Engineer: This site on bacterial methylmalonyl-CoA mutase mixes hydrophobic side chains and exposed loop backbone with several acidic groups. A binder has to cover the greasy parts while accommodating the charges beside them. Ours is a 72-residue minibinder.

Target: METKRKPRILIGSIGLDGHELGALIVSRALQDAGMEVVYLGLNLTPDQVVETAIQEDVDIIGISSMSGIHLEALSDLLEDLKKSGAENISVIAGGIIPQEDLKGLEDLGVKGVFPSGSTTSEIINFINKNLLKNHQSA

Starting binder: SPEKRRALVPELDQHYRIFMRAMARQYNRMLEVIAAGEPGAVEKAIEIAELMEEMSRDFVKLPAQLIRDRLQ

Structure prediction before any mutation:
Amino acid sequence: METKRKPRILIGSIGLDGHELGALIVSRALQDAGMEVVYLGLNLTPDQVVETAIQEDVDIIGISSMSGIHLEALSDLLEDLKKSGAENISVIAGGIIPQEDLKGLEDLGVKGVFPSGSTTSEIINFINKNLLKNHQSA
Amino acid sequence: SPEKRRALVPELDQHYRIFMRAMARQYNRMLEVIAAGEPGAVEKAIEIAELMEEMSRDFVKLPAQLIRDRLQ
Repeated sequence: METKRKPRILIGSIGLDGHELGALIVSRALQDAGMEVVYLGLNLTPDQVVETAIQEDVDIIGISSMSGIHLEALSDLLEDLKKSGAENISVIAGGIIPQEDLKGLEDLGVKGVFPSGSTTSEIINFINKNLLKNHQSA
Repeated sequence: SPEKRRALVPELDQHYRIFMRAMARQYNRMLEVIAAGEPGAVEKAIEIAELMEEMSRDFVKLPAQLIRDRLQ
């Protein structure tokens, strides 16, 4: 497997409220790190995210959550990925996420959680490490 | 367009169903915090109630915003 293909990362916000600035800052940092970003914007449904992630052949879905619906939104997203046969696409989440919910998100299958205060370097490092693992299994 | 109208209905329904489940969870979480009565329970319960208020304000704006964005 060739590792020179740019990682392709979907960034968006599911739900009723979205802090676009944080998602845009992360998107720019990922682009500066040599990744391709598919930015979908705000107020997305899980179905819209999955459809686009498959259509664009993304490696990772990054969901910003600022509205208290993170567990339900991500549960539905991961279920829809499973139903669509796209479980190979890893999901990460960021934003306002209470500490008590970190375990619950991990149990749902979210591969990385980056609460407010996480640096863009942490996110970039996680993405690169996650993609290396995926390529090693080829 | 007719395609946009047909797609908007399940879009609104998905948002509604996510909102309803999340609100029920936050409400139950608030009740559990109150019942447990640990130090700081009152402050935490108030924080949860305030989150529920914010969630409600965001939800009631969403239909009009999506209708404008998708159909206008």

Analyst: The structures here are models, so every effect on binding is a prediction, not a measurement. The binder's first helix lies across target T45, P46, I69, E72 and A73, while its second reaches target L16 and G68.

Engineer: Does the first round, E11L/A22Q, bind more tightly or more loosely than the starting design?

Analyst: Far more loosely, by prediction. In the binder's first helix, E11 hydrogen-bonds to target Q48, and A22 nestles against target I69 and E72. Leucine cannot make that bond and glutamine needs more room, but the variant has no reliable placement, so neither explanation can be checked.

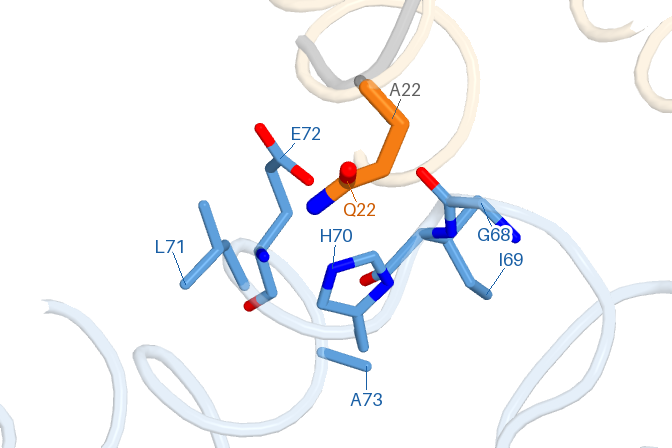
A22Q, laid onto the earlier design's pose near target I69 and E72, with the old side chain gray, the new one orange and target residues blue. Throughout, dashed lines are the polar contacts of just the one model drawn; a bond that most other predictions lack is treated as absent in the text.

Engineer: What is D58N likely to do to binding?

Analyst: Likely enhance it. D58, in the second helix, rests on target L16 and D17, putting negative charges close together. Asparagine is similar in size but neutral, and only grazes those residues. Relief of repulsion probably explains the gain, which comes although binder R25 loses its packing on target E72. This becomes the running best.

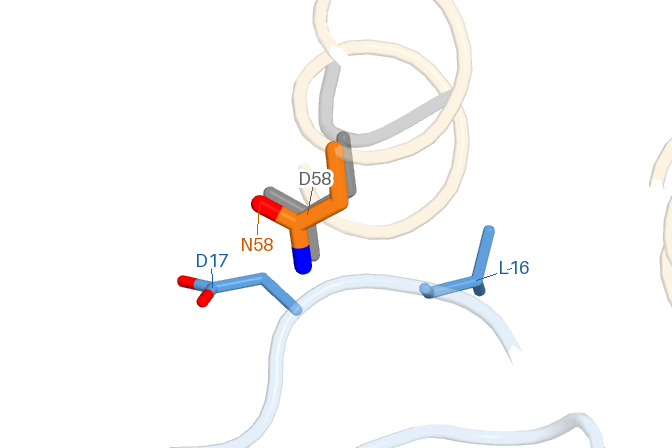
D58N beside target L16 and D17.

Engineer: Is R57K better, worse or a tie?

Analyst: A predicted tie. This second-helix position keeps its positive charge, and neither side chain makes lasting contact with the target. R57 stays.

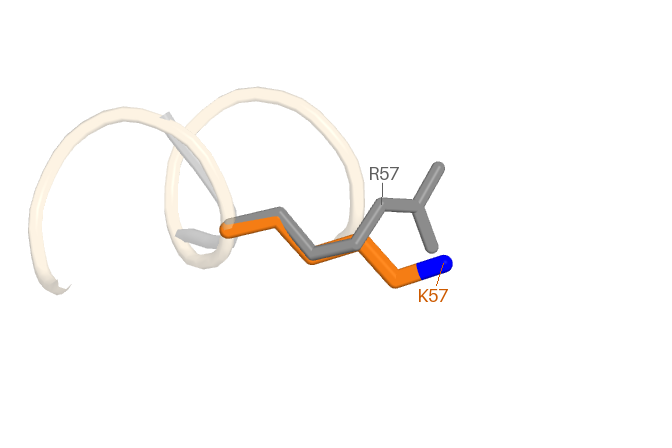
R57K, with no target residue close enough to draw.

Engineer: How does I18R/Q26T affect recognition of the target?

Analyst: Predicted recognition suffers. In the first helix, I18 fits against target P46, I69 and A73. Arginine keeps those contacts and adds others, including a salt bridge to target D76, while threonine loses Q26's hydrogen bond to the target G68 backbone. Binder Q14 and H15 also lose some packing. New contacts need not pay for lost ones, though either substitution could be responsible.

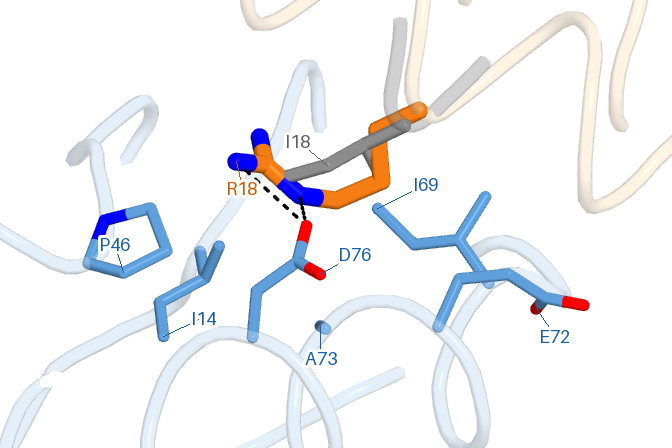
I18R among target P46, I69, A73 and D76.

Engineer: Is R21H a stronger binder than the running best?

Analyst: No, it is predicted to be weaker. R21 extends from the first helix, lying against target E72 and forming a salt bridge with target D76. Histidine, shorter and mostly neutral, loses the bridge and only brushes E72. The position seems to need reach and positive charge.

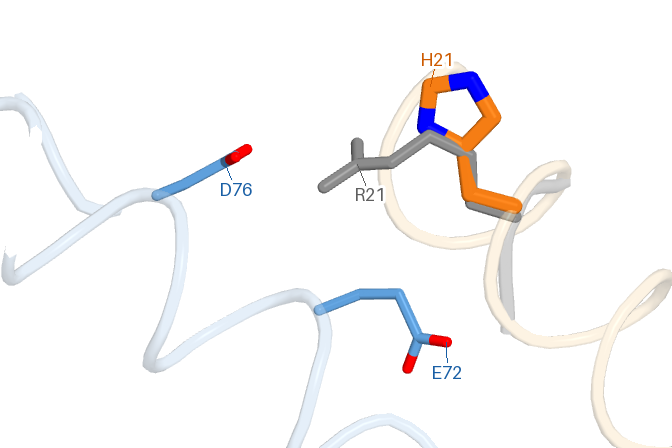
R21H with target E72 and D76.

Engineer: Is Q26H/P63V an improvement or a regression?

Analyst: A predicted improvement. H26 keeps the hydrogen bond to the target G68 backbone, and neither proline nor valine at 63 has steady target contact. Binder I18 gains packing on target E72 and binder L62 on target G15, while binder H15 loses some. Removing proline may steady the second helix, but the contacts do not show which substitution helps. Both join D58N in the running best.

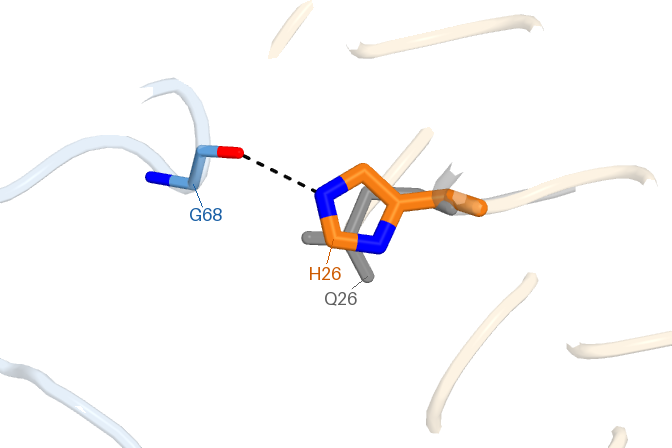
Q26H beside target G68.

Engineer: Does R25P/R29W bind more tightly or more loosely?

Analyst: Much more loosely, the prediction says. Binder R25 hydrogen-bonds to the target G68 backbone, lies against target L71 and pairs with target E72. Proline gives up nearly all of that and may distort the first helix. W29 packs on target E100, which R29 only skims in the running best. Losing R25 is the plausible cause, though it is not isolated.

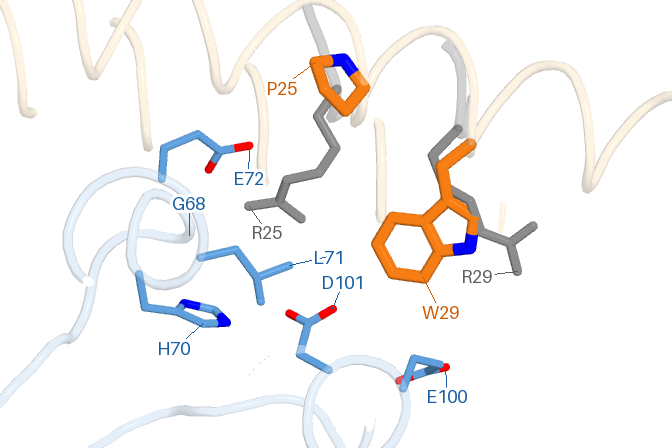
R25P and R29W near target G68, L71, E72 and E100.

Engineer: What should we expect from I18E?

Analyst: Likely a steep fall in binding. Glutamate still touches target P46, but loses isoleucine's contacts with target I69, E72 and A73 and brings a negative charge near target D76. Binder Q14 also lets go of target D47. Lost hydrophobic packing and added repulsion probably both contribute.

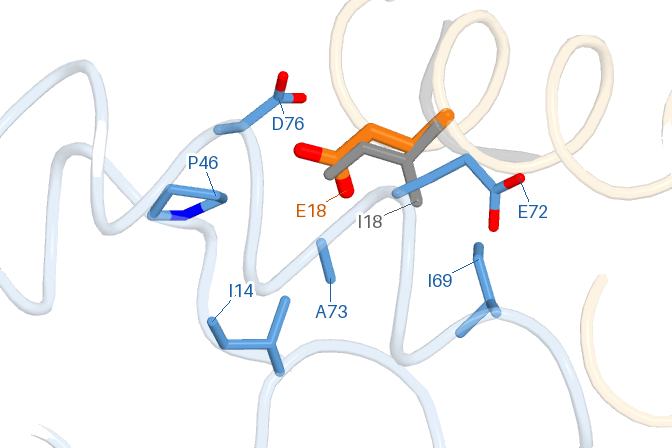
I18E among target P46, I69, A73 and D76.

Engineer: How would you tag A22H/M55N: better, worse or tie?

Analyst: Worse, by a wide predicted margin. H22 keeps alanine's contacts and gains a hydrogen bond to the target G68 backbone, but binder H26 loses its own bond there and binder I18 loses some packing. In the second helix, N55 gives up methionine's contact with target G68. Crowding at 22 may be involved, but the effects cannot be separated.

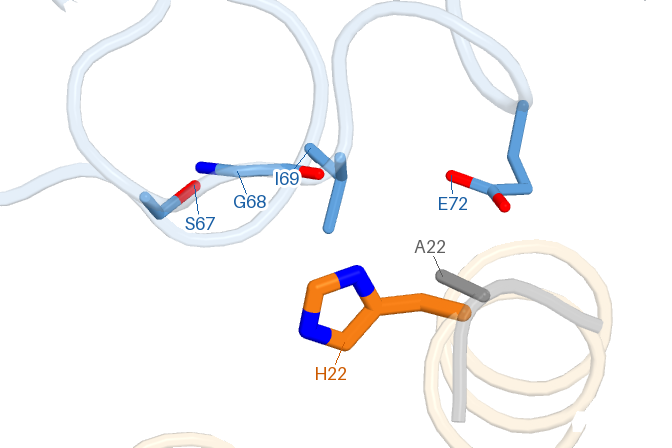
A22H near target G68, I69 and E72.

Engineer: What does A22M alone do to recognition?

Analyst: It suffers badly in the prediction. Methionine touches target I69 and E72, as alanine does, yet binder H26 and M55 lose their hold on target G68, and binder L62 leaves target G15. I infer that extra bulk here pushes the surrounding interface out of position, which also fits the glutamine and histidine variants.

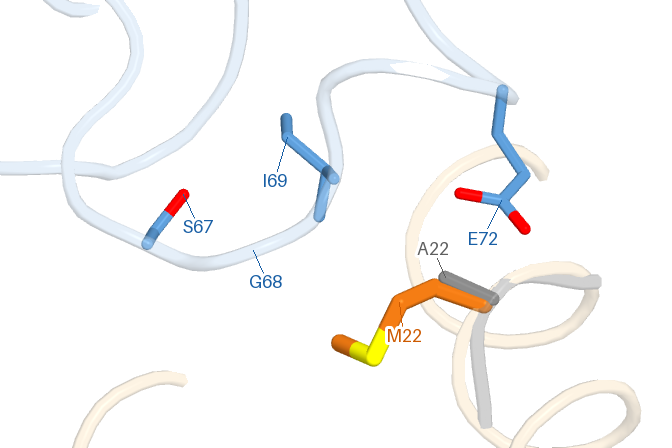
A22M near target G68, I69 and E72.

Engineer: Does H15Q/I18R make a stronger binder?

Analyst: No, a far weaker one by prediction. Binder H15 hydrogen-bonds to the target N43 backbone and rests on target T45; glutamine trades both for contact with target G15. R18 loses target P46 and A73, with no salt bridge to D76 this time. Binder E11 and Q14 lose their hydrogen bonds too, suggesting that the pair loosens this end of the first helix.

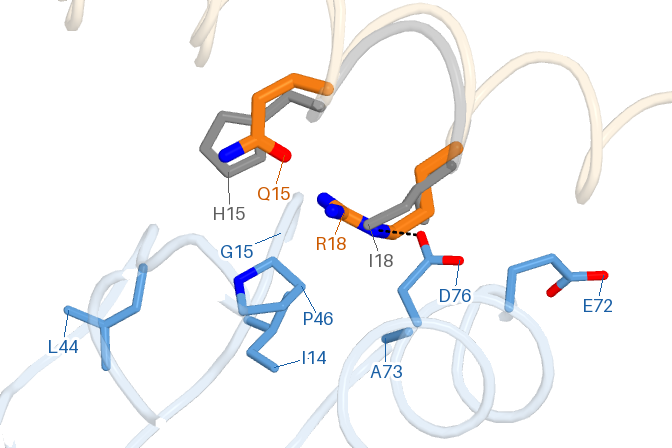
I18R and H15Q near target G15, P46, E72 and A73.

Engineer: Is E11D/R70Y an improvement or a regression?

Analyst: Neither; predicted binding is on par. D11 keeps the hydrogen bond to target Q48 and adds contact with target T45. Y70, in the second helix, also bonds to Q48, which arginine scarcely reaches. These additions bring no evident gain, and neither substitution is kept.

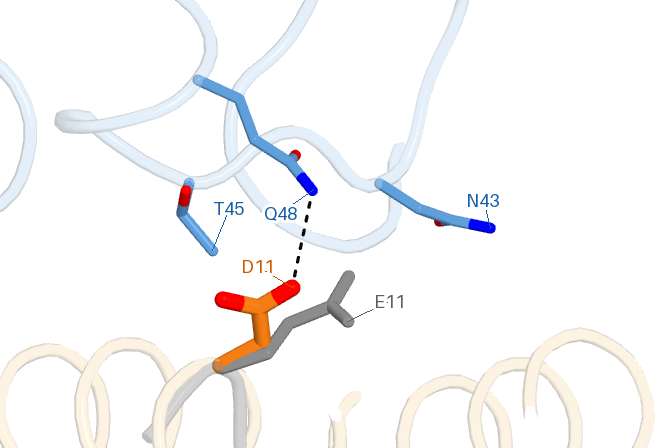
E11D near target T45 and Q48.

Engineer: Does Q65T tighten or loosen binding?

Analyst: Neither; it is expected to bind about as well. Q65, in the second helix, only brushes target L16 and N43, and threonine brushes just N43. There seems to be little to lose at this fringe.

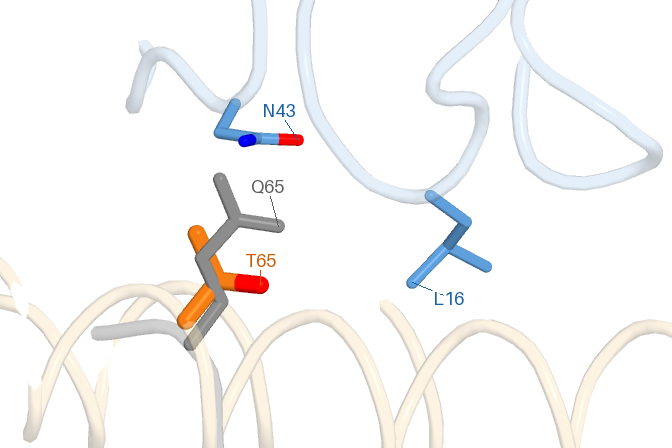
Q65T near target L16 and N43.

Engineer: What is the likely effect of E11A/R25N?

Analyst: Likely diminished binding. A11 cannot hydrogen-bond to target Q48. N25 makes a hydrogen bond to target E72 in place of the salt bridge, and loses target G68 and L71. Short, neutral side chains apparently fail to do these jobs, though each one's share is unknown.

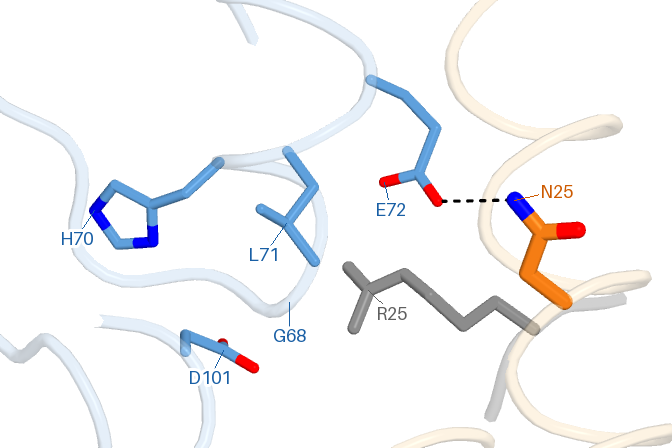
R25N near target G68, L71 and E72.

Engineer: Better, worse or tie for N58F/L66F?

Analyst: Worse, as predicted from the model. These second-helix phenylalanines turn glancing contacts into packing, F58 on target L16 and F66 on target N43. However, binder Q14 loses its packing and backbone hydrogen bond with target D47. Perhaps the added bulk shifts the binder at the first helix's expense.

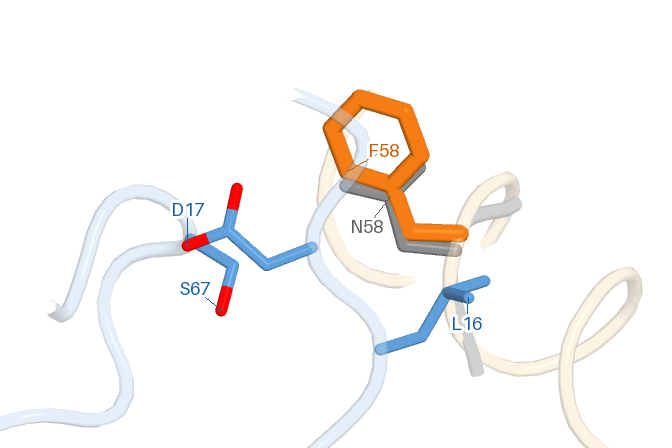
N58F near target L16, D17 and S67.

Engineer: Does K61N change how well the binder recognises the target?

Analyst: Predicted recognition looks essentially the same. Lysine and asparagine at this second-helix position both just skim target L16, so the charge appears to matter little.

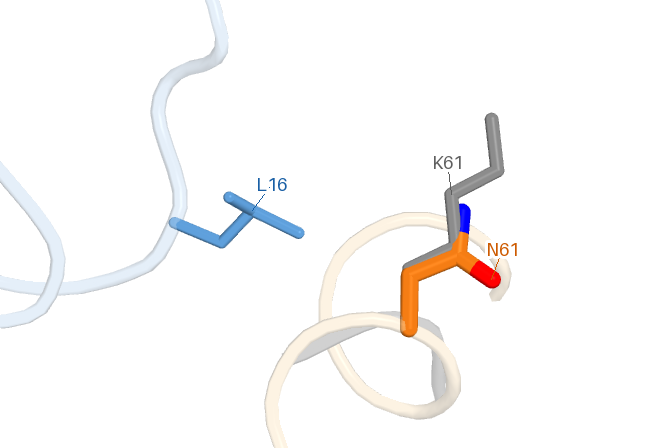
K61N beside target L16.

Engineer: Is M55L stronger than the running best?

Analyst: No, equivalent in the prediction. Binder M55 lies against target G68, whereas leucine makes only light contact with target L16, S67 and G68. That particular packing seems dispensable, at least with a hydrophobic replacement. M55 stays.

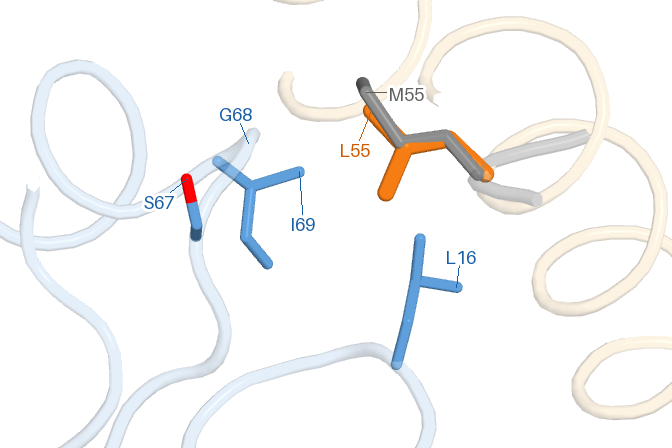
M55L near target L16, S67 and G68.

Engineer: Is E11D by itself an improvement or a regression?

Analyst: Neither; it is predicted to perform on par. Aspartate again keeps the bond to target Q48 and touches target T45, while binder I18 loses contact with target E72. Either acid appears to serve, and E11 stays.

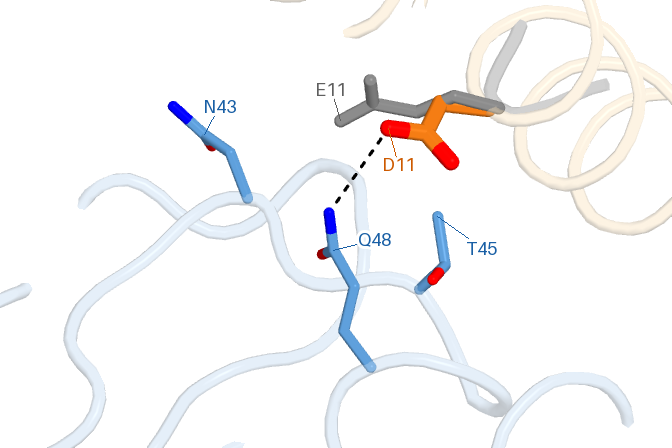
E11D with target N43, T45 and Q48.

Engineer: Does A22W/K44M bind more tightly or more loosely?

Analyst: Far more loosely, by prediction. Binder K44, in the second helix, now hardly reaches target E100, whereas A22 sits against target I69 and E72. The variant has no dependable pose, so its contacts cannot be read. Given A22M, tryptophan's bulk is the likelier cause.

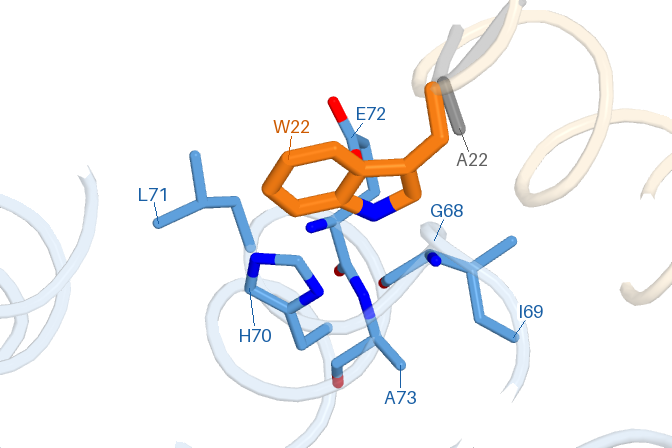
A22W, laid onto the earlier design's pose near target G68, I69 and E72.

Engineer: Which design comes out best overall?

Analyst: The one carrying Q26H/D58N/P63V. It is predicted to bind far better than the start, with a confidently modelled interface.

Final binder: SPEKRRALVPELDQHYRIFMRAMARHYNRMLEVIAAGEPGAVEKAIEIAELMEEMSRNFVKLVAQLIRDRLQ

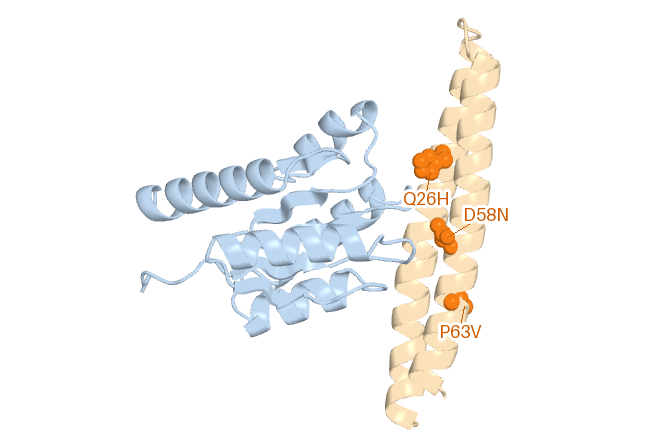
The whole final complex, with the target pale blue, the binder pale orange and side chains that differ from the start as orange spheres.

Engineer: So what does this target want from a binder?

Analyst: The predictions favor an interface carried mainly by the first helix. At its centre, they favor hydrophobic I18 against target P46, I69 and A73, and small A22 against target I69 and E72. Long, positive R21 and R25 suit target D76 and E72. Hydrogen bonds hold the ends: an acid at 11 to target Q48, Q14 to target D47, H15 to the target N43 backbone, and H26 to the target G68 backbone.

On the second helix, they favor neutral, modestly sized N58 near target D17, with L62 covering target G15 and L16, and methionine or leucine at 55. V63 is favored only as tested, together with H26. Binder positions 57, 61 and 65 tolerate the replacements tried.

They argue against acids facing target D17 or D76, bulk at 22, and shortening the arginines at 21 and 25. Arginine at 18 and phenylalanines at 58 and 66 also look unpromising, though they appear only in pairs. An added contact is poor evidence of progress when established ones come loose around it.